Client: My target is bacterial translation initiation factor IF-1: MSRDDLIQLDGTVVEVLTDGNFKVETDTGQALLARLAGKLRKFRIRVILGDRVTVGVSPYDPSHGLILHRHREDNRGPAGPPPRRGNRR

My starting nanobody is: QVQLVESGGGLVQAGDSLRLSCAASGRTDSILGAGWFRQAPGKERERVASINVQNGRTDYADSVKGRFTISRDNAKRTLYLQMNTLKPEDTAVYYCAALFSDLKVYWGQGTQVTVSS

Structure prediction before any mutation:
């Protein structure tokens, strides 16, 4: 059984919380708590304030979710240079 | 009151195709995401496919990749599941579910799909 038995939605990280939690706001203004999915932690994907993310939510508890994917910034936006993401040594 | 109604189920032979529909009525506020789930006798309900309404991104259970396609029609507020190359293992009650902007999920009543060998 796949670990992706979730309904997916997009949102923006509006708060980075303790214990690896994030507050993600949907485009309609609702907020949910989310943690990084194990895949993202395994690959050391970093999520910060303001990132666009895809969140998977259980249909039985949709106020808590897993961040499944971090989106790249829109590549049509020249005004916001990408942060200097650390290359891992 | 939100109503989700599935249709399009039935009895077919292995190798056939079916298209399921799920119509939403009763609310006009935004749907954030939706999906198709199924439950075979004696098994837990499982996700078959989901769609992110905001960007159209889809995701599929491994067992249906390449055979099933989820889609939607915004104008009709209808969710579809095109099921090709059906197998007896696809026999289940199929449910649609939608996550609305208030983070509430509504389920349909289900439609039976039976695939004989």
């Amino acid at each position: 059984m796949s670990r992706d038995d979730l309904i997916q939605l997009d949102g923006t990280v509006v708060e980075v919380l303790t214990d690896g939690n994030f507050k993600v706001e949907t485009d309609t203004g609702q907020a949910l708590l989310a943690r990084l999915a194990g895949k993202l932690r395994k690959f050391r994907i970093r999520v910060i304030l303001g990132d666009r993310v895809t969140v998977g939510v259980s249909p039985y508890d949709p106020s808590h979710g897993l961040i499944l994917h971090r989106h790249r910034e829109d590549n049509r936006g020249p005004a916001g240079p990408p942060p200097r993401r650390g290359n891992r040594r | 009151q939100v109503q989700l109604v599935e249709s399009g189920g039935g009895l077919v032979q292995a190798g056939d195709s079916l298209r399921l529909s799920c119509a939403a009525s009763g609310r006009t506020d935004s749907i954030l995401g939706a999906g198709w789930f199924r439950q075979a006798p004696g098994k837990e309900r499982e996700r078959v496919a989901s769609i992110n309404v905001q960007n159209g991104r889809t995701d599929y259970a491994d067992s249906v990749k390449g055979r099933f396609t989820i889609s939607r029609d915004n104008a009709k507020r209808t969710l579809y599941l095109q099921m090709n190359t059906l197998k007896p293992e696809d026999t289940a009650v199929y449910y649609c579910a939608a996550l609305f902007s208030d983070l509430k999920v509504y389920w349909g009543q289900g439609t039976q799909v039976t695939v004989s060998s």

Where do they meet?

Consultant: The binder's Phe37, Leu99 and Val105 cover a largely nonpolar patch formed by target Ile7, Leu9, Pro59 and Pro62. Binder Leu32 and Leu103 pack alongside, while CDR2 hydrogen-bonds to target Asp10. Numbering is sequential along each chain, with no antibody scheme. All structures and binding effects here are computed estimates, not measurements.

Client: What does the first trial, L32E/L99M/L103P, do?

Consultant: It is predicted to impair binding severely. The three binder leucines cover target residues including Ile7, Leu9 and Leu32, and without them no reliable pose emerges. Charge and proline may suit this greasy surface poorly, but the replacements cannot be judged separately.

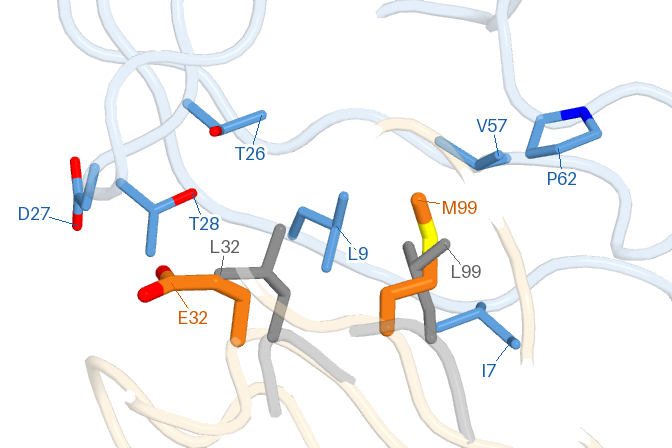
L99M and L32E near target Ile7, Leu9 and Thr26, with old side chains gray, new ones orange and target residues blue. These views use one predicted model apiece and draw its polar contacts as dashes; the text follows the consensus of the predictions, so the two can differ.

Client: And L32Y/L103V?

Consultant: It scores below the starting design, still the incumbent. Binder Leu32 rests against target Leu9 and Thr26, and Leu103 against target Gln30 and Leu32. The variant's placement is uncertain, so a size mismatch is only a guess.

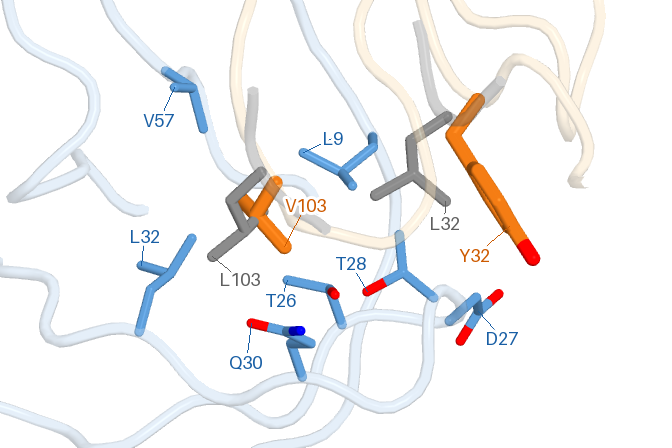
L103V and L32Y near target Leu9, Thr26, Gln30 and Leu32.

Client: What about G33A/N55R/V105T?

Consultant: The modelled interaction gets stronger, making this the incumbent. Binder position 55 trades a hydrogen bond to target Asp10 for a salt bridge to Asp27, despite the target's positive Arg52 nearby. Thr105 adds a hydrogen bond to target Pro59's backbone, while binder Ala33 only grazes the surface. Either polar contact could contribute.

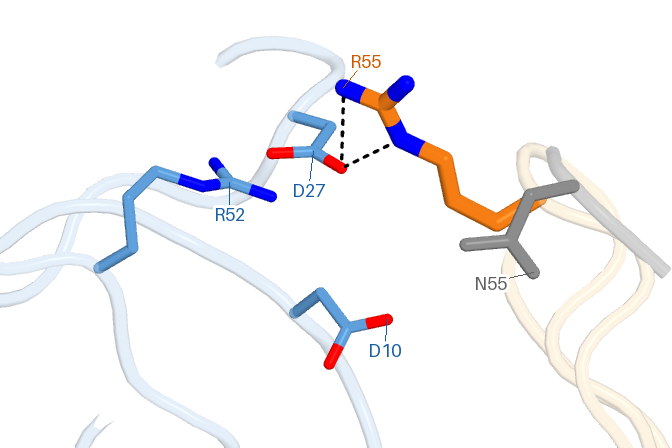
N55R near target Asp10, Asp27 and Arg52, with the old binder overlaid on the new pose.

Client: How does R55K/R57D/L99E fare?

Consultant: A large predicted loss, with no dependable pose. Binder Arg57 pairs with target Asp10, which aspartate would probably repel. Glutamate also puts charge where Leu99 meets the target's nonpolar Leu9 and Pro62.

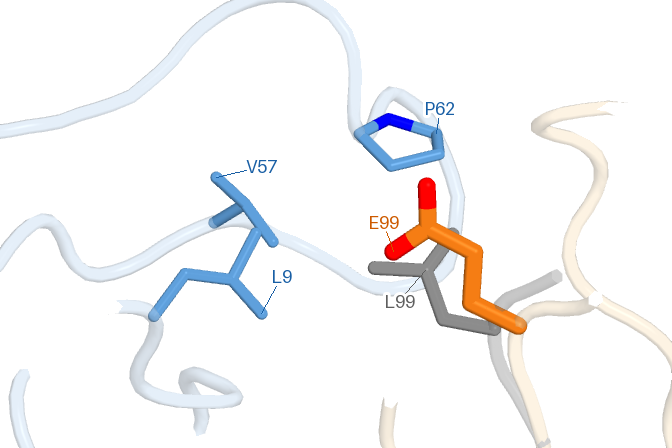
L99E overlaid on the earlier pose, near target Leu9, Val57 and Pro62.

Client: And Q54H/R57H?

Consultant: It underperforms in silico. Binder position 54 shifts from target Thr28 to Asp27. Histidine at 57, shorter and mostly neutral, loses arginine's hydrogen bond to target Gln8 and salt bridge to Asp10, apparently without compensation.

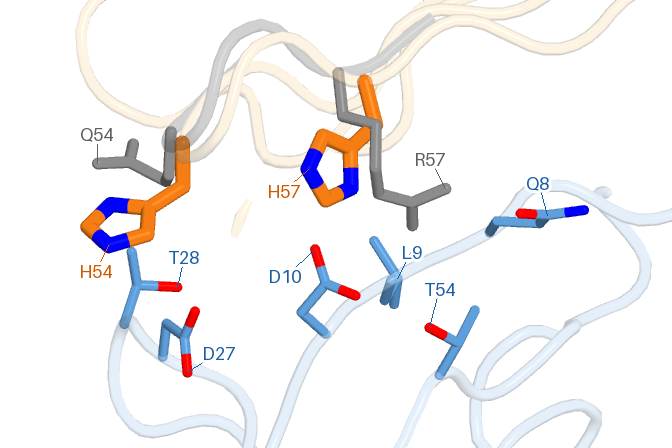
Q54H and R57H near target Gln8, Asp10, Asp27 and Thr28.

Client: What happens with R57S/T105Y?

Consultant: It is predicted to improve binding and is carried forward. Where Thr105 engages only target Pro59, Tyr105 lies across target Ile7, Val57, Ser58 and Pro59, hydrogen-bonding to the backbones of the first two. Ser57 gives up arginine's contacts, so the tyrosine's ring and hydroxyl plausibly compensate, though neither replacement is tested alone.

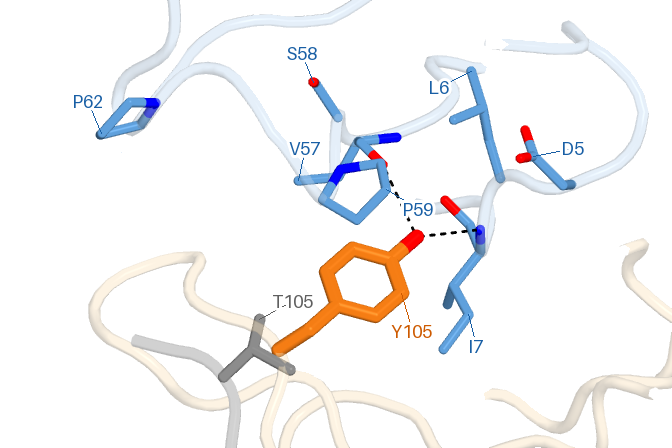
T105Y near target Ile7, Val57, Ser58 and Pro59.

Client: What of A34I/S50A/L103N?

Consultant: It scores far below the incumbent and finds no convincing pose. Binder Ala34 and Ser50 only brush the target, whereas Leu103 sits against target Gln30 and Ser63. Polar asparagine may weaken that packing, or isoleucine may crowd its neighbors.

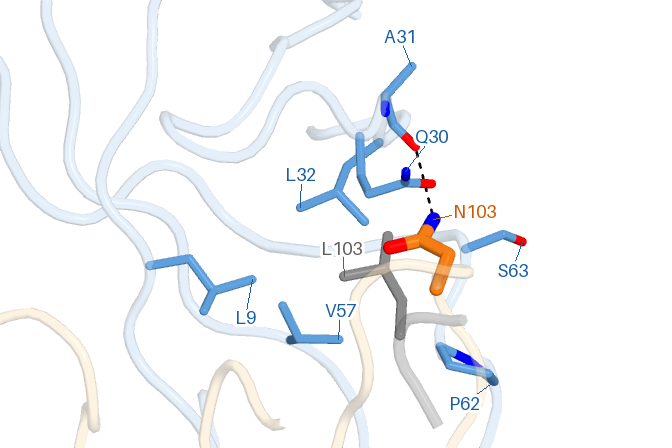
L103N near target Gln30, Leu32 and Ser63.

Client: And R55N/Y105V, restoring two starting residues?

Consultant: The modelled interaction gets much weaker. Binder Arg55's salt bridge, by now with target Asp10, becomes a hydrogen bond. Val105 touches target Pro59 and Pro62 but lacks tyrosine's reach and both its bonds to the backbone. Both losses may matter.

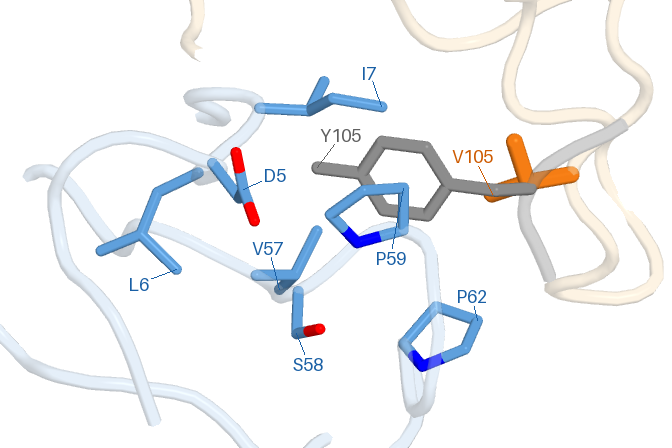
Y105V near target Ile7, Val57, Pro59 and Pro62.

Client: What about L99F/Y105W?

Consultant: A large predicted loss, and the binder shifts position. Phe99 loses leucine's contact with target Ile7. Trp105 covers the same residues as tyrosine, but bonds to the backbone of target Ser58 instead of Ile7 and Val57. The larger rings may fit less well.

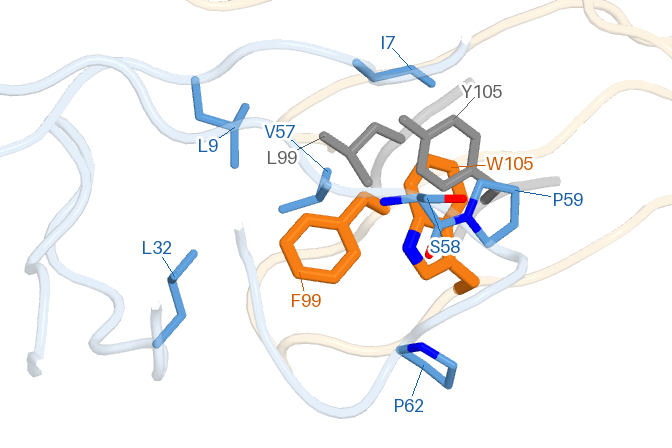
Y105W and L99F near target Ile7, Leu9, Val57 and Ser58.

Client: How does D59E/Y105T do?

Consultant: It scores below the incumbent. Binder Glu59 touches target Gln8 without aspartate's hydrogen bond. Thr105 retreats to target Pro59, giving up Ile7 and Val57, which again suggests that tyrosine's reach matters.

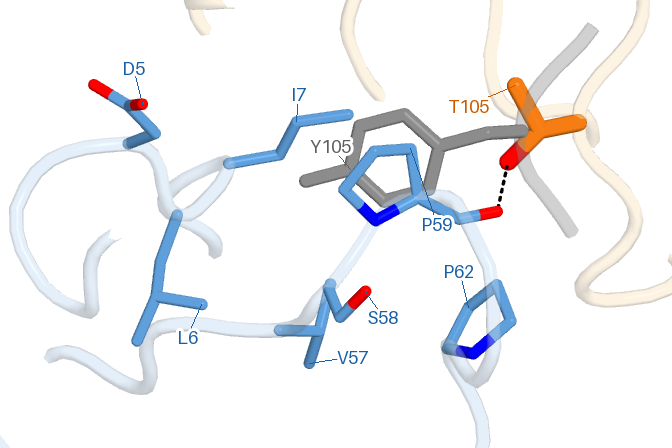
Y105T near target Ile7, Val57 and Pro59.

Client: And A34S/D102F?

Consultant: It underperforms badly in silico. Binder position 34 skims target Ile7 either way, Phe102 loses a faint contact with target Ser63, and binder Leu103 moves from Ser63 to target Val57. These small changes do not explain the result.

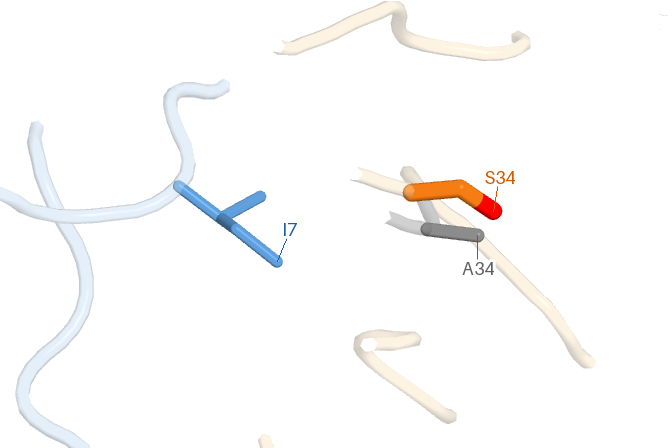
A34S beside target Ile7.

Client: What does L103I/Y105E do?

Consultant: It is predicted to impair binding greatly, leaving the pose unresolved. Glutamate puts charge where the binder's ring covers target Ile7, Val57 and Pro59, which is probably costly. Isoleucine's different branching might also disturb packing against target Gln30.

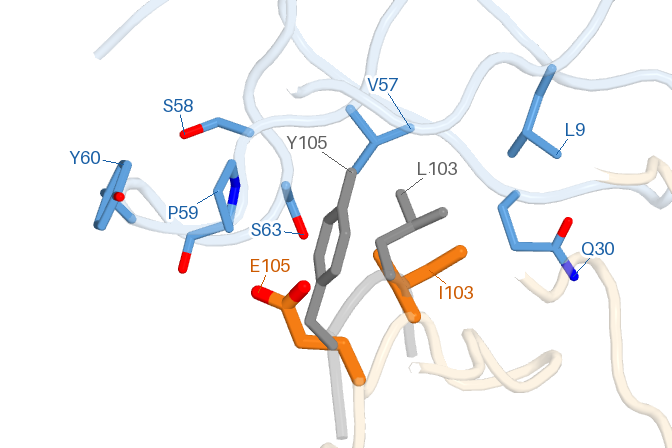
L103I and Y105E overlaid on the earlier pose, near target Gln30, Val57 and Pro59.

Client: And S101G/L103F?

Consultant: The modelled interaction gets weaker. Binder position 101 still grazes target Gln30, while Phe103 leaves target Ser63 and spreads over a broader patch including Leu9, Ala31 and Val57. That wider contact does not account for the loss; glycine may loosen the loop.

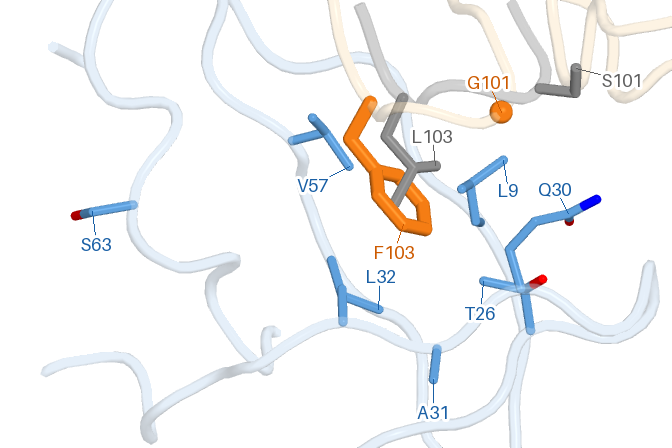
L103F and S101G near target Leu9, Gln30, Ala31 and Val57.

Client: How about D59T/S101G?

Consultant: A predicted loss. Binder Thr59 lacks aspartate's hydrogen bond to target Gln8, and Gly101 changes little at the interface. Since this trial shares glycine with the previous one, either replacement could be responsible.

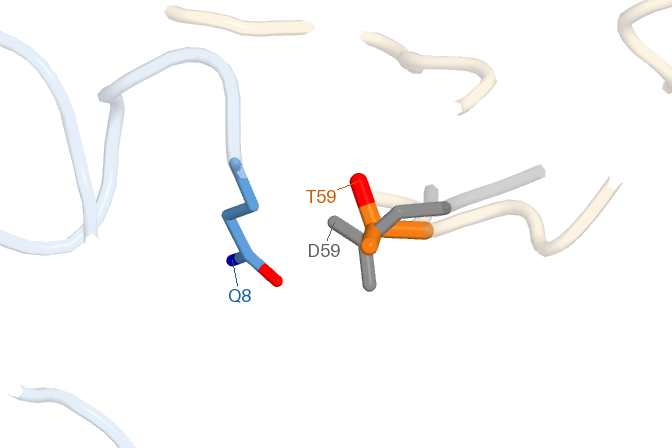
D59T beside target Gln8.

Client: What comes of L32I/S57R?

Consultant: It outperforms the incumbent in silico and takes its place. Binder Ile32 keeps target Leu9 and Gln30 but releases Thr28. Unlike serine, the restored Arg57 reaches target Asp10 for a salt bridge, and binder Gln54 gains a hydrogen bond to that residue's backbone. Charge pairing and altered packing may both help.

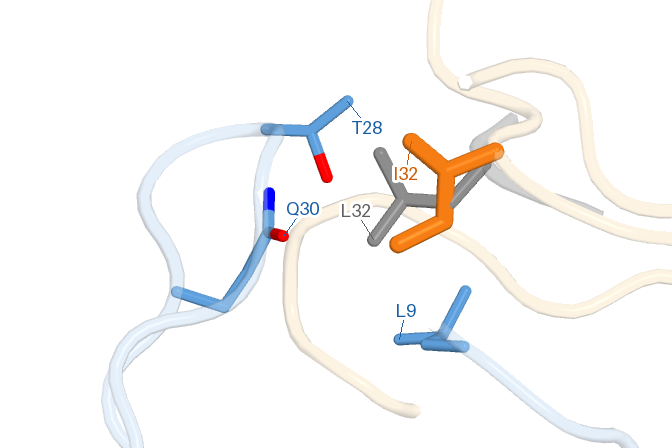
L32I near target Leu9, Thr28 and Gln30.

Client: And D59Y/L99F?

Consultant: It scores far below the new incumbent. Binder Tyr59 loses the hydrogen bond to target Gln8, and Phe99 exchanges target Ile7 for Pro62. Both trials containing L99F lose that Ile7 contact, suggesting leucine's shape fits better, though neither isolates it.

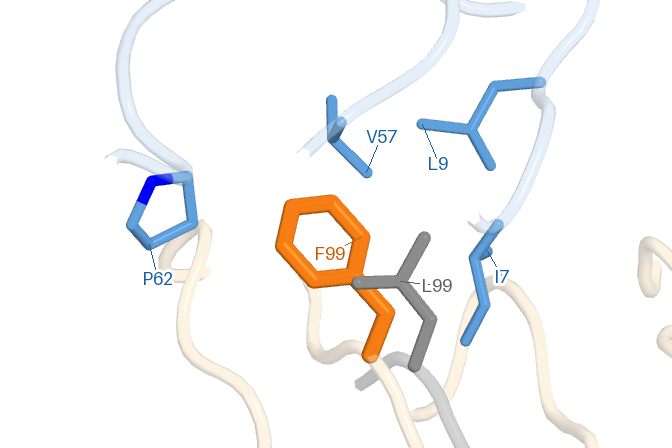
L99F near target Ile7, Leu9, Val57 and Pro62.

Client: What about S50P/L103G?

Consultant: The modelled interaction gets far weaker, with no trustworthy pose. Glycine removes the binder side chain lying against target Gln30, Val57 and Ser63. Binder Ser50 hardly reaches the target, but proline there could distort its strand.

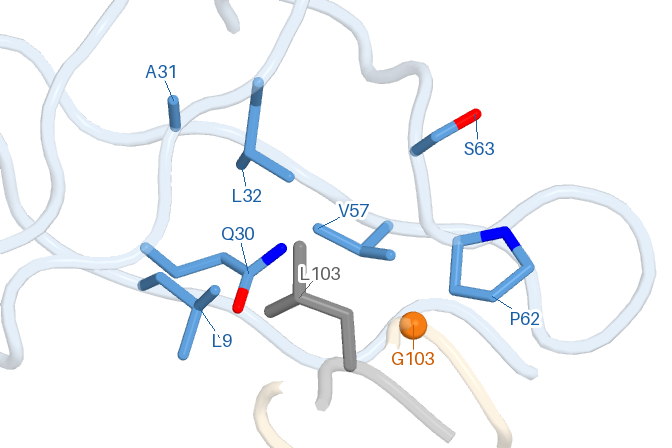
L103G near target Gln30, Val57 and Ser63.

Client: And A97I/L99H?

Consultant: A large predicted loss, again without a settled pose. Histidine brings polarity where binder Leu99 meets target Ile7, Leu9 and Val57. Binder Ala97 only skims Ile7, yet may lack room for isoleucine.

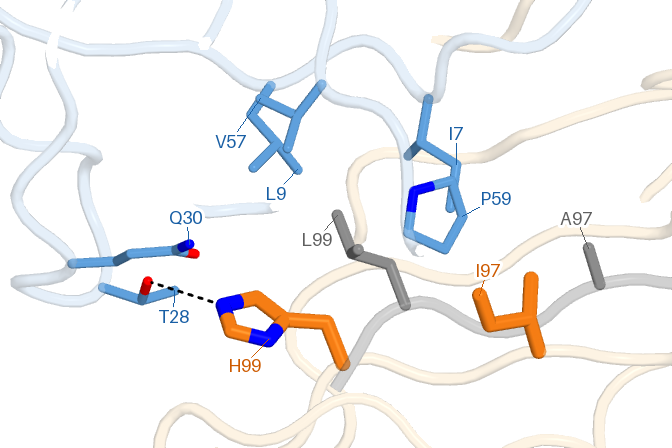
L99H and A97I near target Ile7, Leu9 and Val57.

Client: Which design is best overall?

Consultant: The incumbent left by L32I/S57R, which scores far above the start and has a confidently predicted interface. Its net replacements are L32I/G33A/N55R/V105Y: QVQLVESGGGLVQAGDSLRLSCAASGRTDSIIAAGWFRQAPGKERERVASINVQRGRTDYADSVKGRFTISRDNAKRTLYLQMNTLKPEDTAVYYCAALFSDLKYYWGQGTQVTVSS

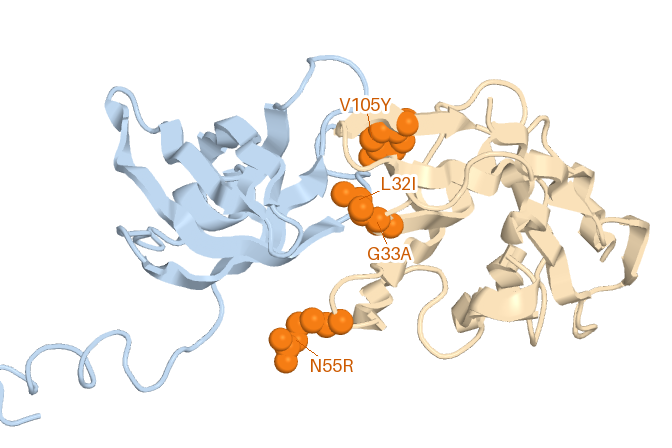
The final complex, with the target pale blue, the binder pale orange and side chains differing from the start as orange spheres.

Client: So what does this target want from a binder?

Consultant: The predictions favor medium-sized aliphatic side chains, binder Ile32, Leu99 and Leu103, over the surface formed by target Ile7, Leu9, Gln30 and Val57. At binder position 105 they favor tyrosine, which combines ring packing with hydrogen bonds to the target backbone. In CDR2 they favor polar partners: Asn52, Gln54 and Arg57 for target Asp10, and Asp59 for target Gln8. Binder Arg55 is less certain, as it ends near target Arg52 without its salt bridge.

They disfavor charge at binder positions 32, 99 and 105, larger rings at 99 and 105, departures from Leu103, and new glycines or prolines in the binding loops. Every trial combines replacements, so these preferences for individual positions remain inferences.